Side-chain changes in a nanobody against Arabidopsis FAD synthetase 1

The starting design was a 123-residue nanobody with no reliably predicted way of sitting on its target, chloroplastic FAD synthetase 1 (RIBF1) from Arabidopsis thaliana. All structures and effects on binding here were computed predictions, not measurements.

The target sequence was: AEGLSPVAGGIVALGKFDALHIGHRELAIQAARIGTPYLLSFVGLAEVLGWKPRAPIVAKCDRKRVLSSWASYCGNIAPVEFEIEFASVRHLNPQQFVEKLSRELRVCGVVAGENYRFGYRASGDASELVRLCKDFGISAYIINSVMDKNQVSVNTEEEDSKSKERGQVSSTRVRHALAAGDVRYVTELLGRPHRVISRTRTQDLTSKRGRISLQTSSLLNLPPGNGVYKACSLIVGDKHPISCKVIVDTSNLYIETEEERFHNSDESQEFQLLGIEFG

The starting binder was: ELQLVESGGGLVQAGGSLTVSCAASGFTFDYYAMGWSRQAPGKERELVAAISTGGTTFYADTVKGRFTISRDNAKNTLYLQMNSLKPEDTAMYYCAAKPSYWQFDIEEIWDYWGQGTQVTVSG

This is the structural model for those sequences.
Amino acid sequence: AEGLSPVAGGIVALGKFDALHIGHRELAIQAARIGTPYLLSFVGLAEVLGWKPRAPIVAKCDRKRVLSSWASYCGNIAPVEFEIEFASVRHLNPQQFVEKLSRELRVCGVVAGENYRFGYRASGDASELVRLCKDFGISAYIINSVMDKNQVSVNTEEEDSKSKERGQVSSTRVRHALAAGDVRYVTELLGRPHRVISRTRTQDLTSKRGRISLQTSSLLNLPPGNGVYKACSLIVGDKHPISCKVIVDTSNLYIETEEERFHNSDESQEFQLLGIEFG
Amino acid sequence: ELQLVESGGGLVQAGGSLTVSCAASGFTFDYYAMGWSRQAPGKERELVAAISTGGTTFYADTVKGRFTISRDNAKNTLYLQMNSLKPEDTAMYYCAAKPSYWQFDIEEIWDYWGQGTQVTVSG
Repeated sequence: AEGLSPVAGGIVALGKFDALHIGHRELAIQAARIGTPYLLSFVGLAEVLGWKPRAPIVAKCDRKRVLSSWASYCGNIAPVEFEIEFASVRHLNPQQFVEKLSRELRVCGVVAGENYRFGYRASGDASELVRLCKDFGISAYIINSVMDKNQVSVNTEEEDSKSKERGQVSSTRVRHALAAGDVRYVTELLGRPHRVISRTRTQDLTSKRGRISLQTSSLLNLPPGNGVYKACSLIVGDKHPISCKVIVDTSNLYIETEEERFHNSDESQEFQLLGIEFG
Repeated sequence: ELQLVESGGGLVQAGGSLTVSCAASGFTFDYYAMGWSRQAPGKERELVAAISTGGTTFYADTVKGRFTISRDNAKNTLYLQMNSLKPEDTAMYYCAAKPSYWQFDIEEIWDYWGQGTQVTVSG
């Protein structure tokens, strides 16, 4: 019993999995080629370090759906997130962390990006991860960075294509694209349409001539920047998506649709979860 | 309020040296990875060097052996010593910061930026 961690015998991907973008997906894919894939995440960092919290890119309640969608890339096994309280690892140097992976968590291997840093004050790097894993009997696999399509599609084009900078897929790049309202580029970076989740009072789901008005404070994750988004889908429960237009401003999000029956007819709950897909 | 202010840029002859610095305020400096990026006219911004909270460094291939990044946590100051400067090093140099204490990935775009300091290498 004491030797049975949830990730025992598995292959854990190491990193910050806030966006679940295609670079994160690649880590999971590589882990799945070796064994049972897990994503190892830390929780509580901002609280422990006194950082200002940021809205998540993926709503916590939506993460399992995203990971389930990766099953087809991962040999029909959806990767599972395993969360560690940051306070419990905050003080560990790189060797102590790898010892924890081996002896406490009983993992068989790790997958990490080539630029990964870890441990107390980020003192360990990818080459040290490989060395320490060897010392502790864990396989270690270092994965090259995933680049956006501008990098991959360059071949016969001349100056303009050859002059483009390499672009890593990253959570910060996703945040910048969202802020710019470039939801098409966000879709490319994430490998899926961006879905915003709102915890909406049932009374606020009342359509007024096909329009729902939500406060941005009801959103559980980061919306795109202010603007008008014409090719969106509204998701209410497990019903078919409803085509809609979404208008985002600083304080409010307006959803316009021709359908007047997108209300949940069951009024027994005070709050409902509403999904809004952009593009 | 997090602020990054660069200084020390200027005109220098090819082959010369220059140190740029970045004064940081409004946050706990020790909990942030720091970096220098540059942008030449008509080019995209490129990460030149980065340093973790624990002192682990990264350098772009184009500057390895010529540039040295360092930080003084007591003074909340980041430095970039640039030696053997080439005309190709002419750019606006930006200080950058991201929250990163335990794990850090230099691949990700940085969260906070200064306004930059111009370095011009004549040759």

Numbering runs sequentially along each chain, without an antibody scheme. Each trial changed the best binder so far, called the parent.

The first trial made G54W in the binder's CDR2 loop and I109V in CDR3, where the original contacts were uncertain. Grafting them onto the parent probably loosened its predicted grip. The variant had no settled placement to explain why.

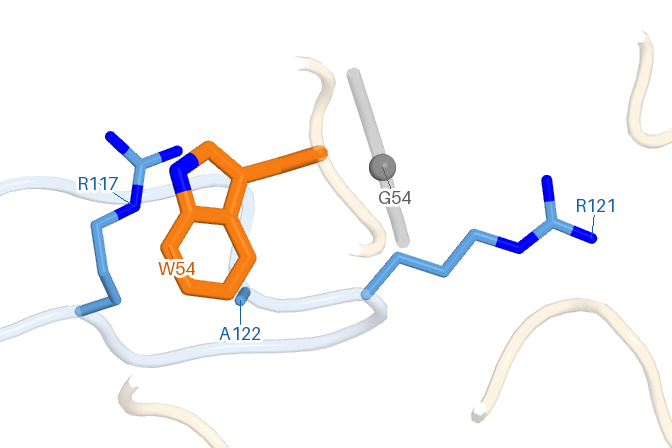
G54W near target R117, R121 and A122, with the old side chain gray, the new one orange and target residues blue. Only one of the repeated predictions is pictured each time, with dashes for its possible hydrogen bonds; the description keeps to bonds found in a majority of the models.

The second trial paired W102H with E108Q, shrinking a ring and removing a charge in CDR3. This variant was expected, with some doubt, to bind more weakly than the parent. Neither design offered trustworthy contacts.

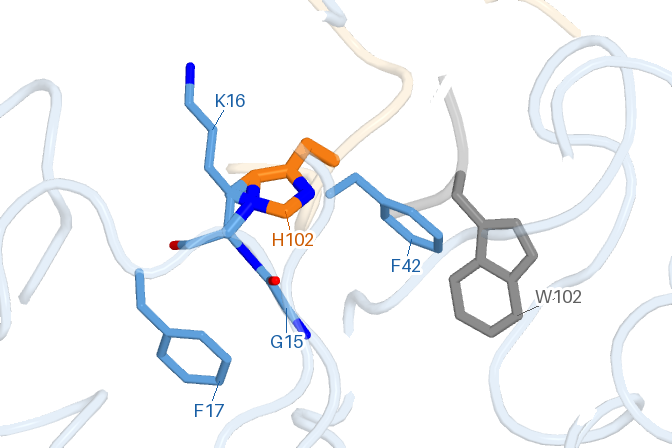
W102H near target G15, K16, F17 and F42, with the old binder laid onto the new pose.

E107H replaced another CDR3 glutamate whose partners were unknown. Applied to the same parent, it probably yielded a looser binder in the prediction. Its position on the target remained unresolved.

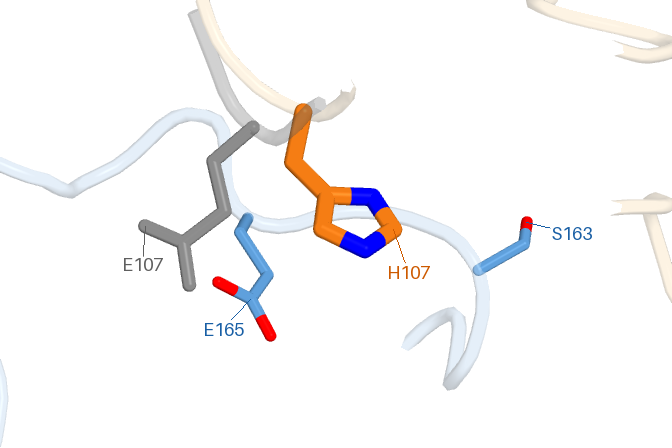
E107H near target S163 and E165, with the old binder laid onto the new pose.

Next came F58W in CDR2 and I109L in CDR3, again without known contacts. With these changes, predicted affinity rose, and the variant became the parent. A definite pose emerged: L109 lay against target T172, R173 and H176, its backbone hydrogen-bonding to T172, while W58 grazed target R117. Leucine's branching may have suited that helical patch, though this trial could not separate the changes.

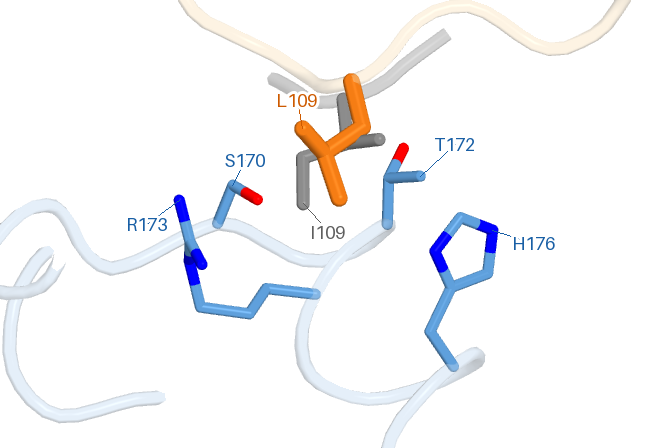
I109L beside target S170, T172, R173 and H176.

The fifth trial combined W102N, E107L and E108S in CDR3. W102 had nestled among target F42, F86, V89, F97 and F118, E107 had touched Q168, and E108 had hydrogen-bonded to S171 and T172. Relative to the parent, modelled binding deteriorated sharply. The pose became uncertain, plausibly because a small polar asparagine could not fill that hydrophobic pocket, although the other changes may have contributed.

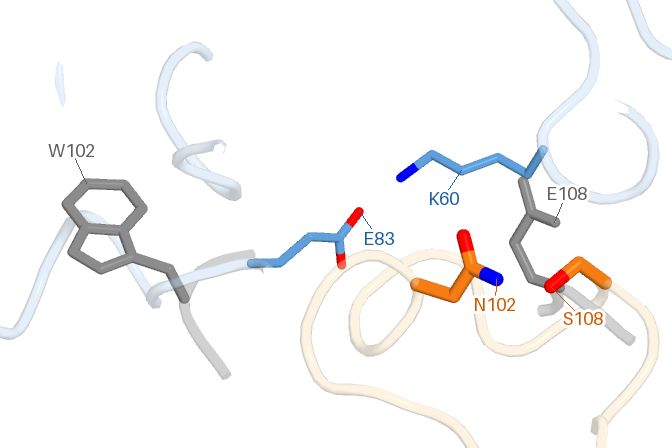
W102N and E108S with target K60 and E83, the old binder laid onto the new pose.

D30Y, S52W and F104Q spanned all three binding loops. D30 had brushed target R121, S52 had hydrogen-bonded to its backbone, and F104 had rested on R117 and A122. The computed verdict was strongly destabilizing for binding. No dependable pose remained; crowding at 52 and lost aromatic packing at 104 were both possible causes.

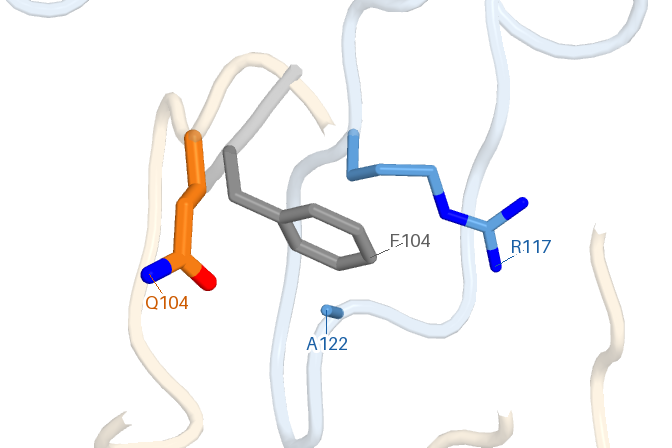
F104Q beside target R117 and A122.

I106F altered a CDR3 residue that leaned on target R117. Introducing it greatly loosened the predicted grip. The new contacts were unclear, but a rigid ring may have been too bulky for the site.

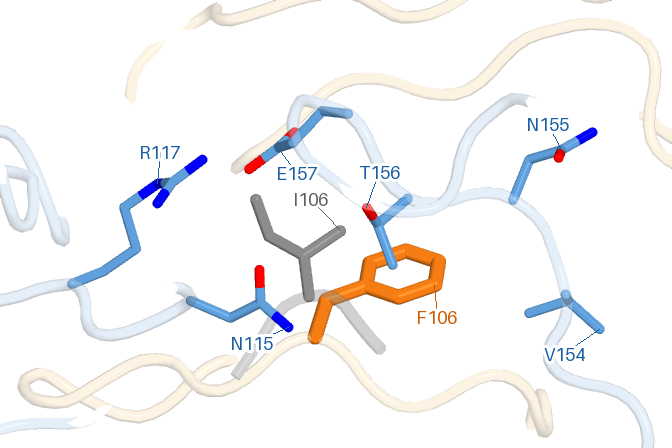
I106F with target N115, R117 and V154 through E157.

E108D shortened the glutamate that touched target S170 and hydrogen-bonded to S171 and T172. The variant was expected to bind more weakly than the parent. It could not be placed reliably. Since the charge was preserved, glutamate's reach seemed to matter.

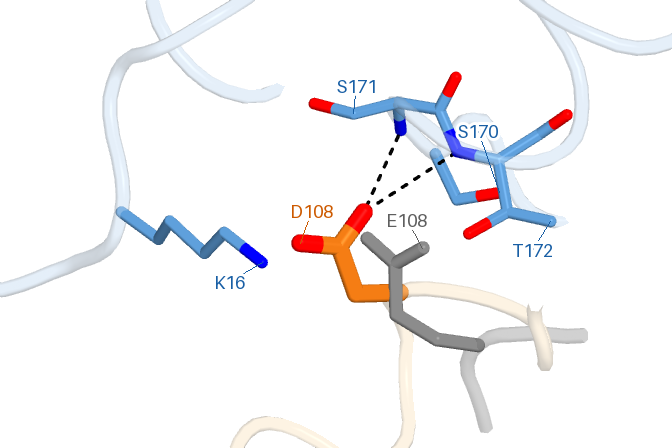
E108D with target K16, S170, S171 and T172.

W58F restored phenylalanine where tryptophan had only skimmed target R117. This change yielded a looser predicted binder, without a settled pose. Tryptophan therefore contributed even with L109 present, though its faint contact did not explain how.

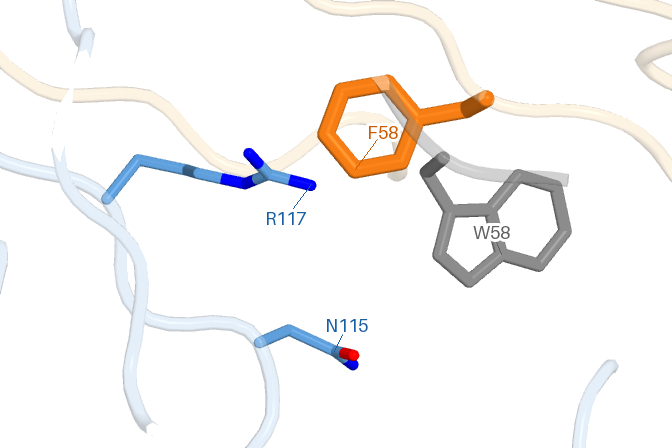
W58F beside target N115 and R117.

The tenth trial made S52T and T56S in CDR2, plus W110F in CDR3. S52 had contacted target R121 and A122, T56 had lightly touched R117, A122 and S123, and W110 had no consistent target partner. Computed affinity rose, and all three changes were carried forward. T52 packed against target R117 and A122 and hydrogen-bonded to the A122 backbone. Binder S56 and the T57 backbone bonded to R117, while F104 lost some packing and K98 approached the like-charged target R54. A better polar fit around R117 may have outweighed those costs.

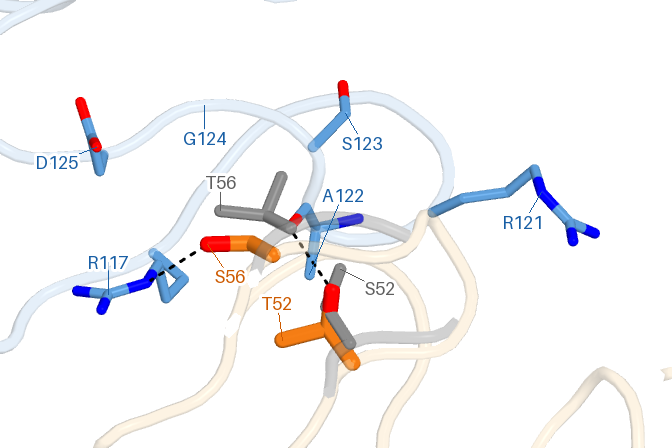
S52T and T56S with target R117 and R121 through D125.

T53S and E107S followed. In this parent, T53 lay against target R121, while E107 hydrogen-bonded to N115 and S145 and touched Q168. Predicted binding improved greatly, making this the new parent. S53 hydrogen-bonded to the target's R121 side chain, and S107 to N115 and Q168. Elsewhere, binder W102 gained a bond to the target's R90 backbone and K98 no longer sat near R54, though Y101 lost contact with Y120. Small hydroxyl side chains perhaps let both loops settle better, but neither change was tested alone.

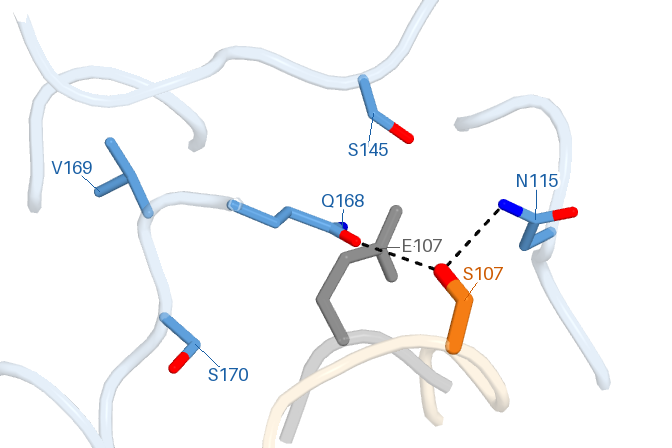
E107S among target N115, S145, Q168, V169 and S170.

The twelfth trial joined Y31N and Y32M in CDR1 with Q103G in CDR3. Y31 had touched target L49 and W51 and hydrogen-bonded to R90, Y32 had grazed W51, and Q103 had bonded to G15 and Y116. The combination was predicted to destabilize binding severely. N31 and M32 still reached target W51, N31 bonded to the L49 backbone, and G103 made backbone bonds with K16 and R117. These apparently could not replace what the larger side chains had supplied.

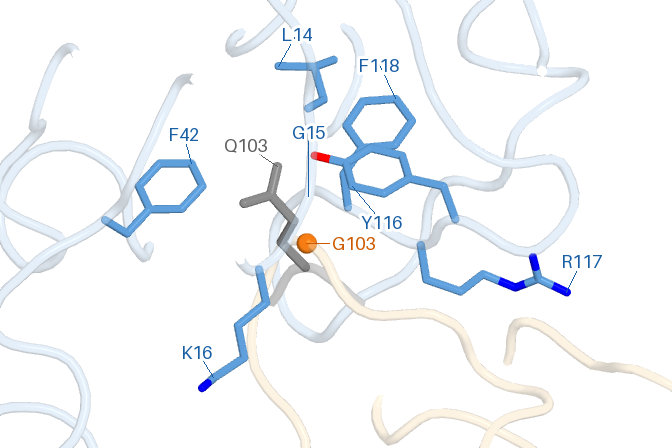
Q103G among target G15, K16, F42, Y116 and R117.

Y101V and E108H changed CDR3 residues that rested, respectively, on target L49, W51 and R121 and on S170. Grafting them onto the parent weakened its modelled grip drastically. The placement became unreliable, perhaps through loss of the broad aromatic surface, the glutamate, or both.

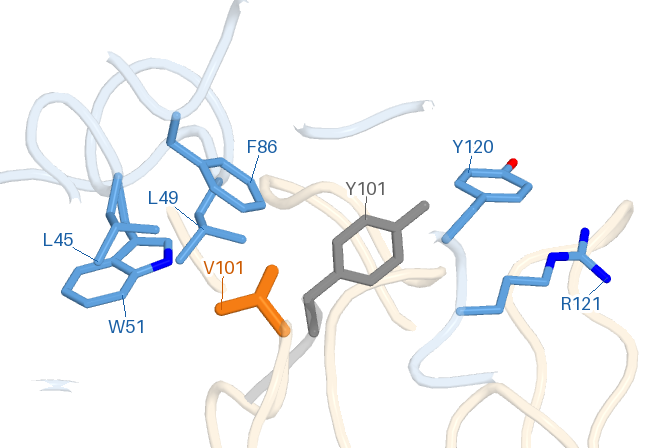
Y101V with target L49, W51, Y120 and R121.

T52W replaced the threonine that fitted against target R117 and A122 and hydrogen-bonded to the R121 and A122 backbone. The variant was expected to bind far more weakly than the parent. W52 still touched R117 and A122, but those hydrogen bonds vanished, as did bonds from binder G54, T57 and W58. Despite new contacts elsewhere, including a salt bridge from binder E1 to target K52, the large ring presumably pushed CDR2 out of register.

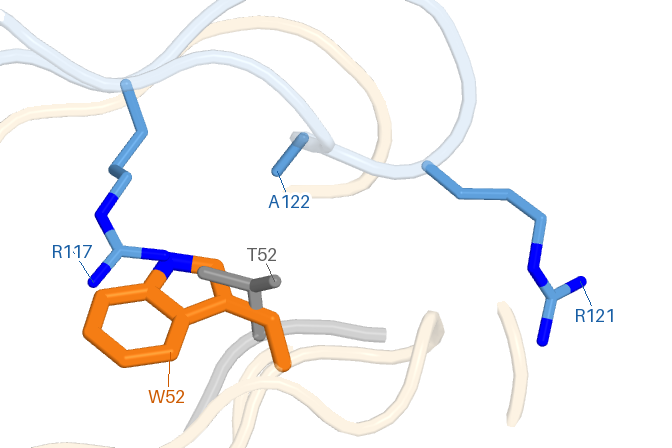
T52W beside target R117, R121 and A122.

The best design overall came from the eleventh trial and carried S52T, T53S, T56S, F58W, E107S, I109L and W110F. It had a confidently modelled interface and far better predicted binding than the start.

Its sequence was: ELQLVESGGGLVQAGGSLTVSCAASGFTFDYYAMGWSRQAPGKERELVAAITSGGSTWYADTVKGRFTISRDNAKNTLYLQMNSLKPEDTAMYYCAAKPSYWQFDISELFDYWGQGTQVTVSG

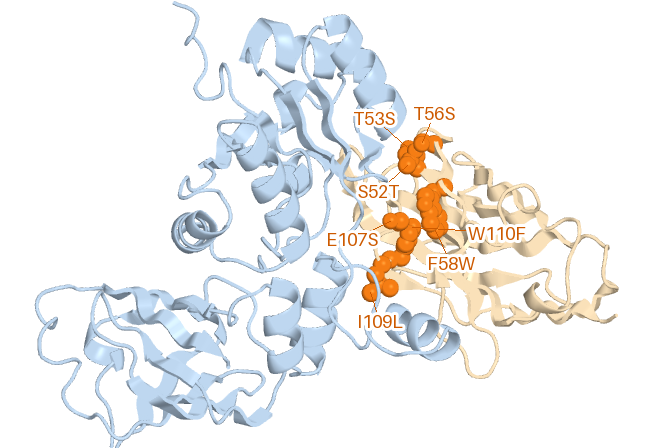
The final complex, with the target pale blue, the binder pale orange and side chains that differ from the start as orange spheres.

For this target, the predictions favored a CDR3 with hydrophobic anchors: W102 in the phenylalanine-rich pocket, Y101 joining CDR1's Y31 on target L49 and W51, I106 against N115 and R117, and L109 on the helix bearing T172, R173 and H176. Around these they favored polar partners, with Q103 reaching target G15 and Y116, S107 bonding to N115 and Q168, a full-length E108 beside S170, and D111 pairing with R54. In CDR2 they preferred small hydroxyl residues at 52, 53 and 56, facing target R117, R121 and A122, and tryptophan at 58. Several of these preferences rested on grouped changes, as did the warning against shrinking the aromatic anchors. The clearest things to avoid, each tested alone, were tryptophan at 52, phenylalanine at 58 or 106, and aspartate at 108.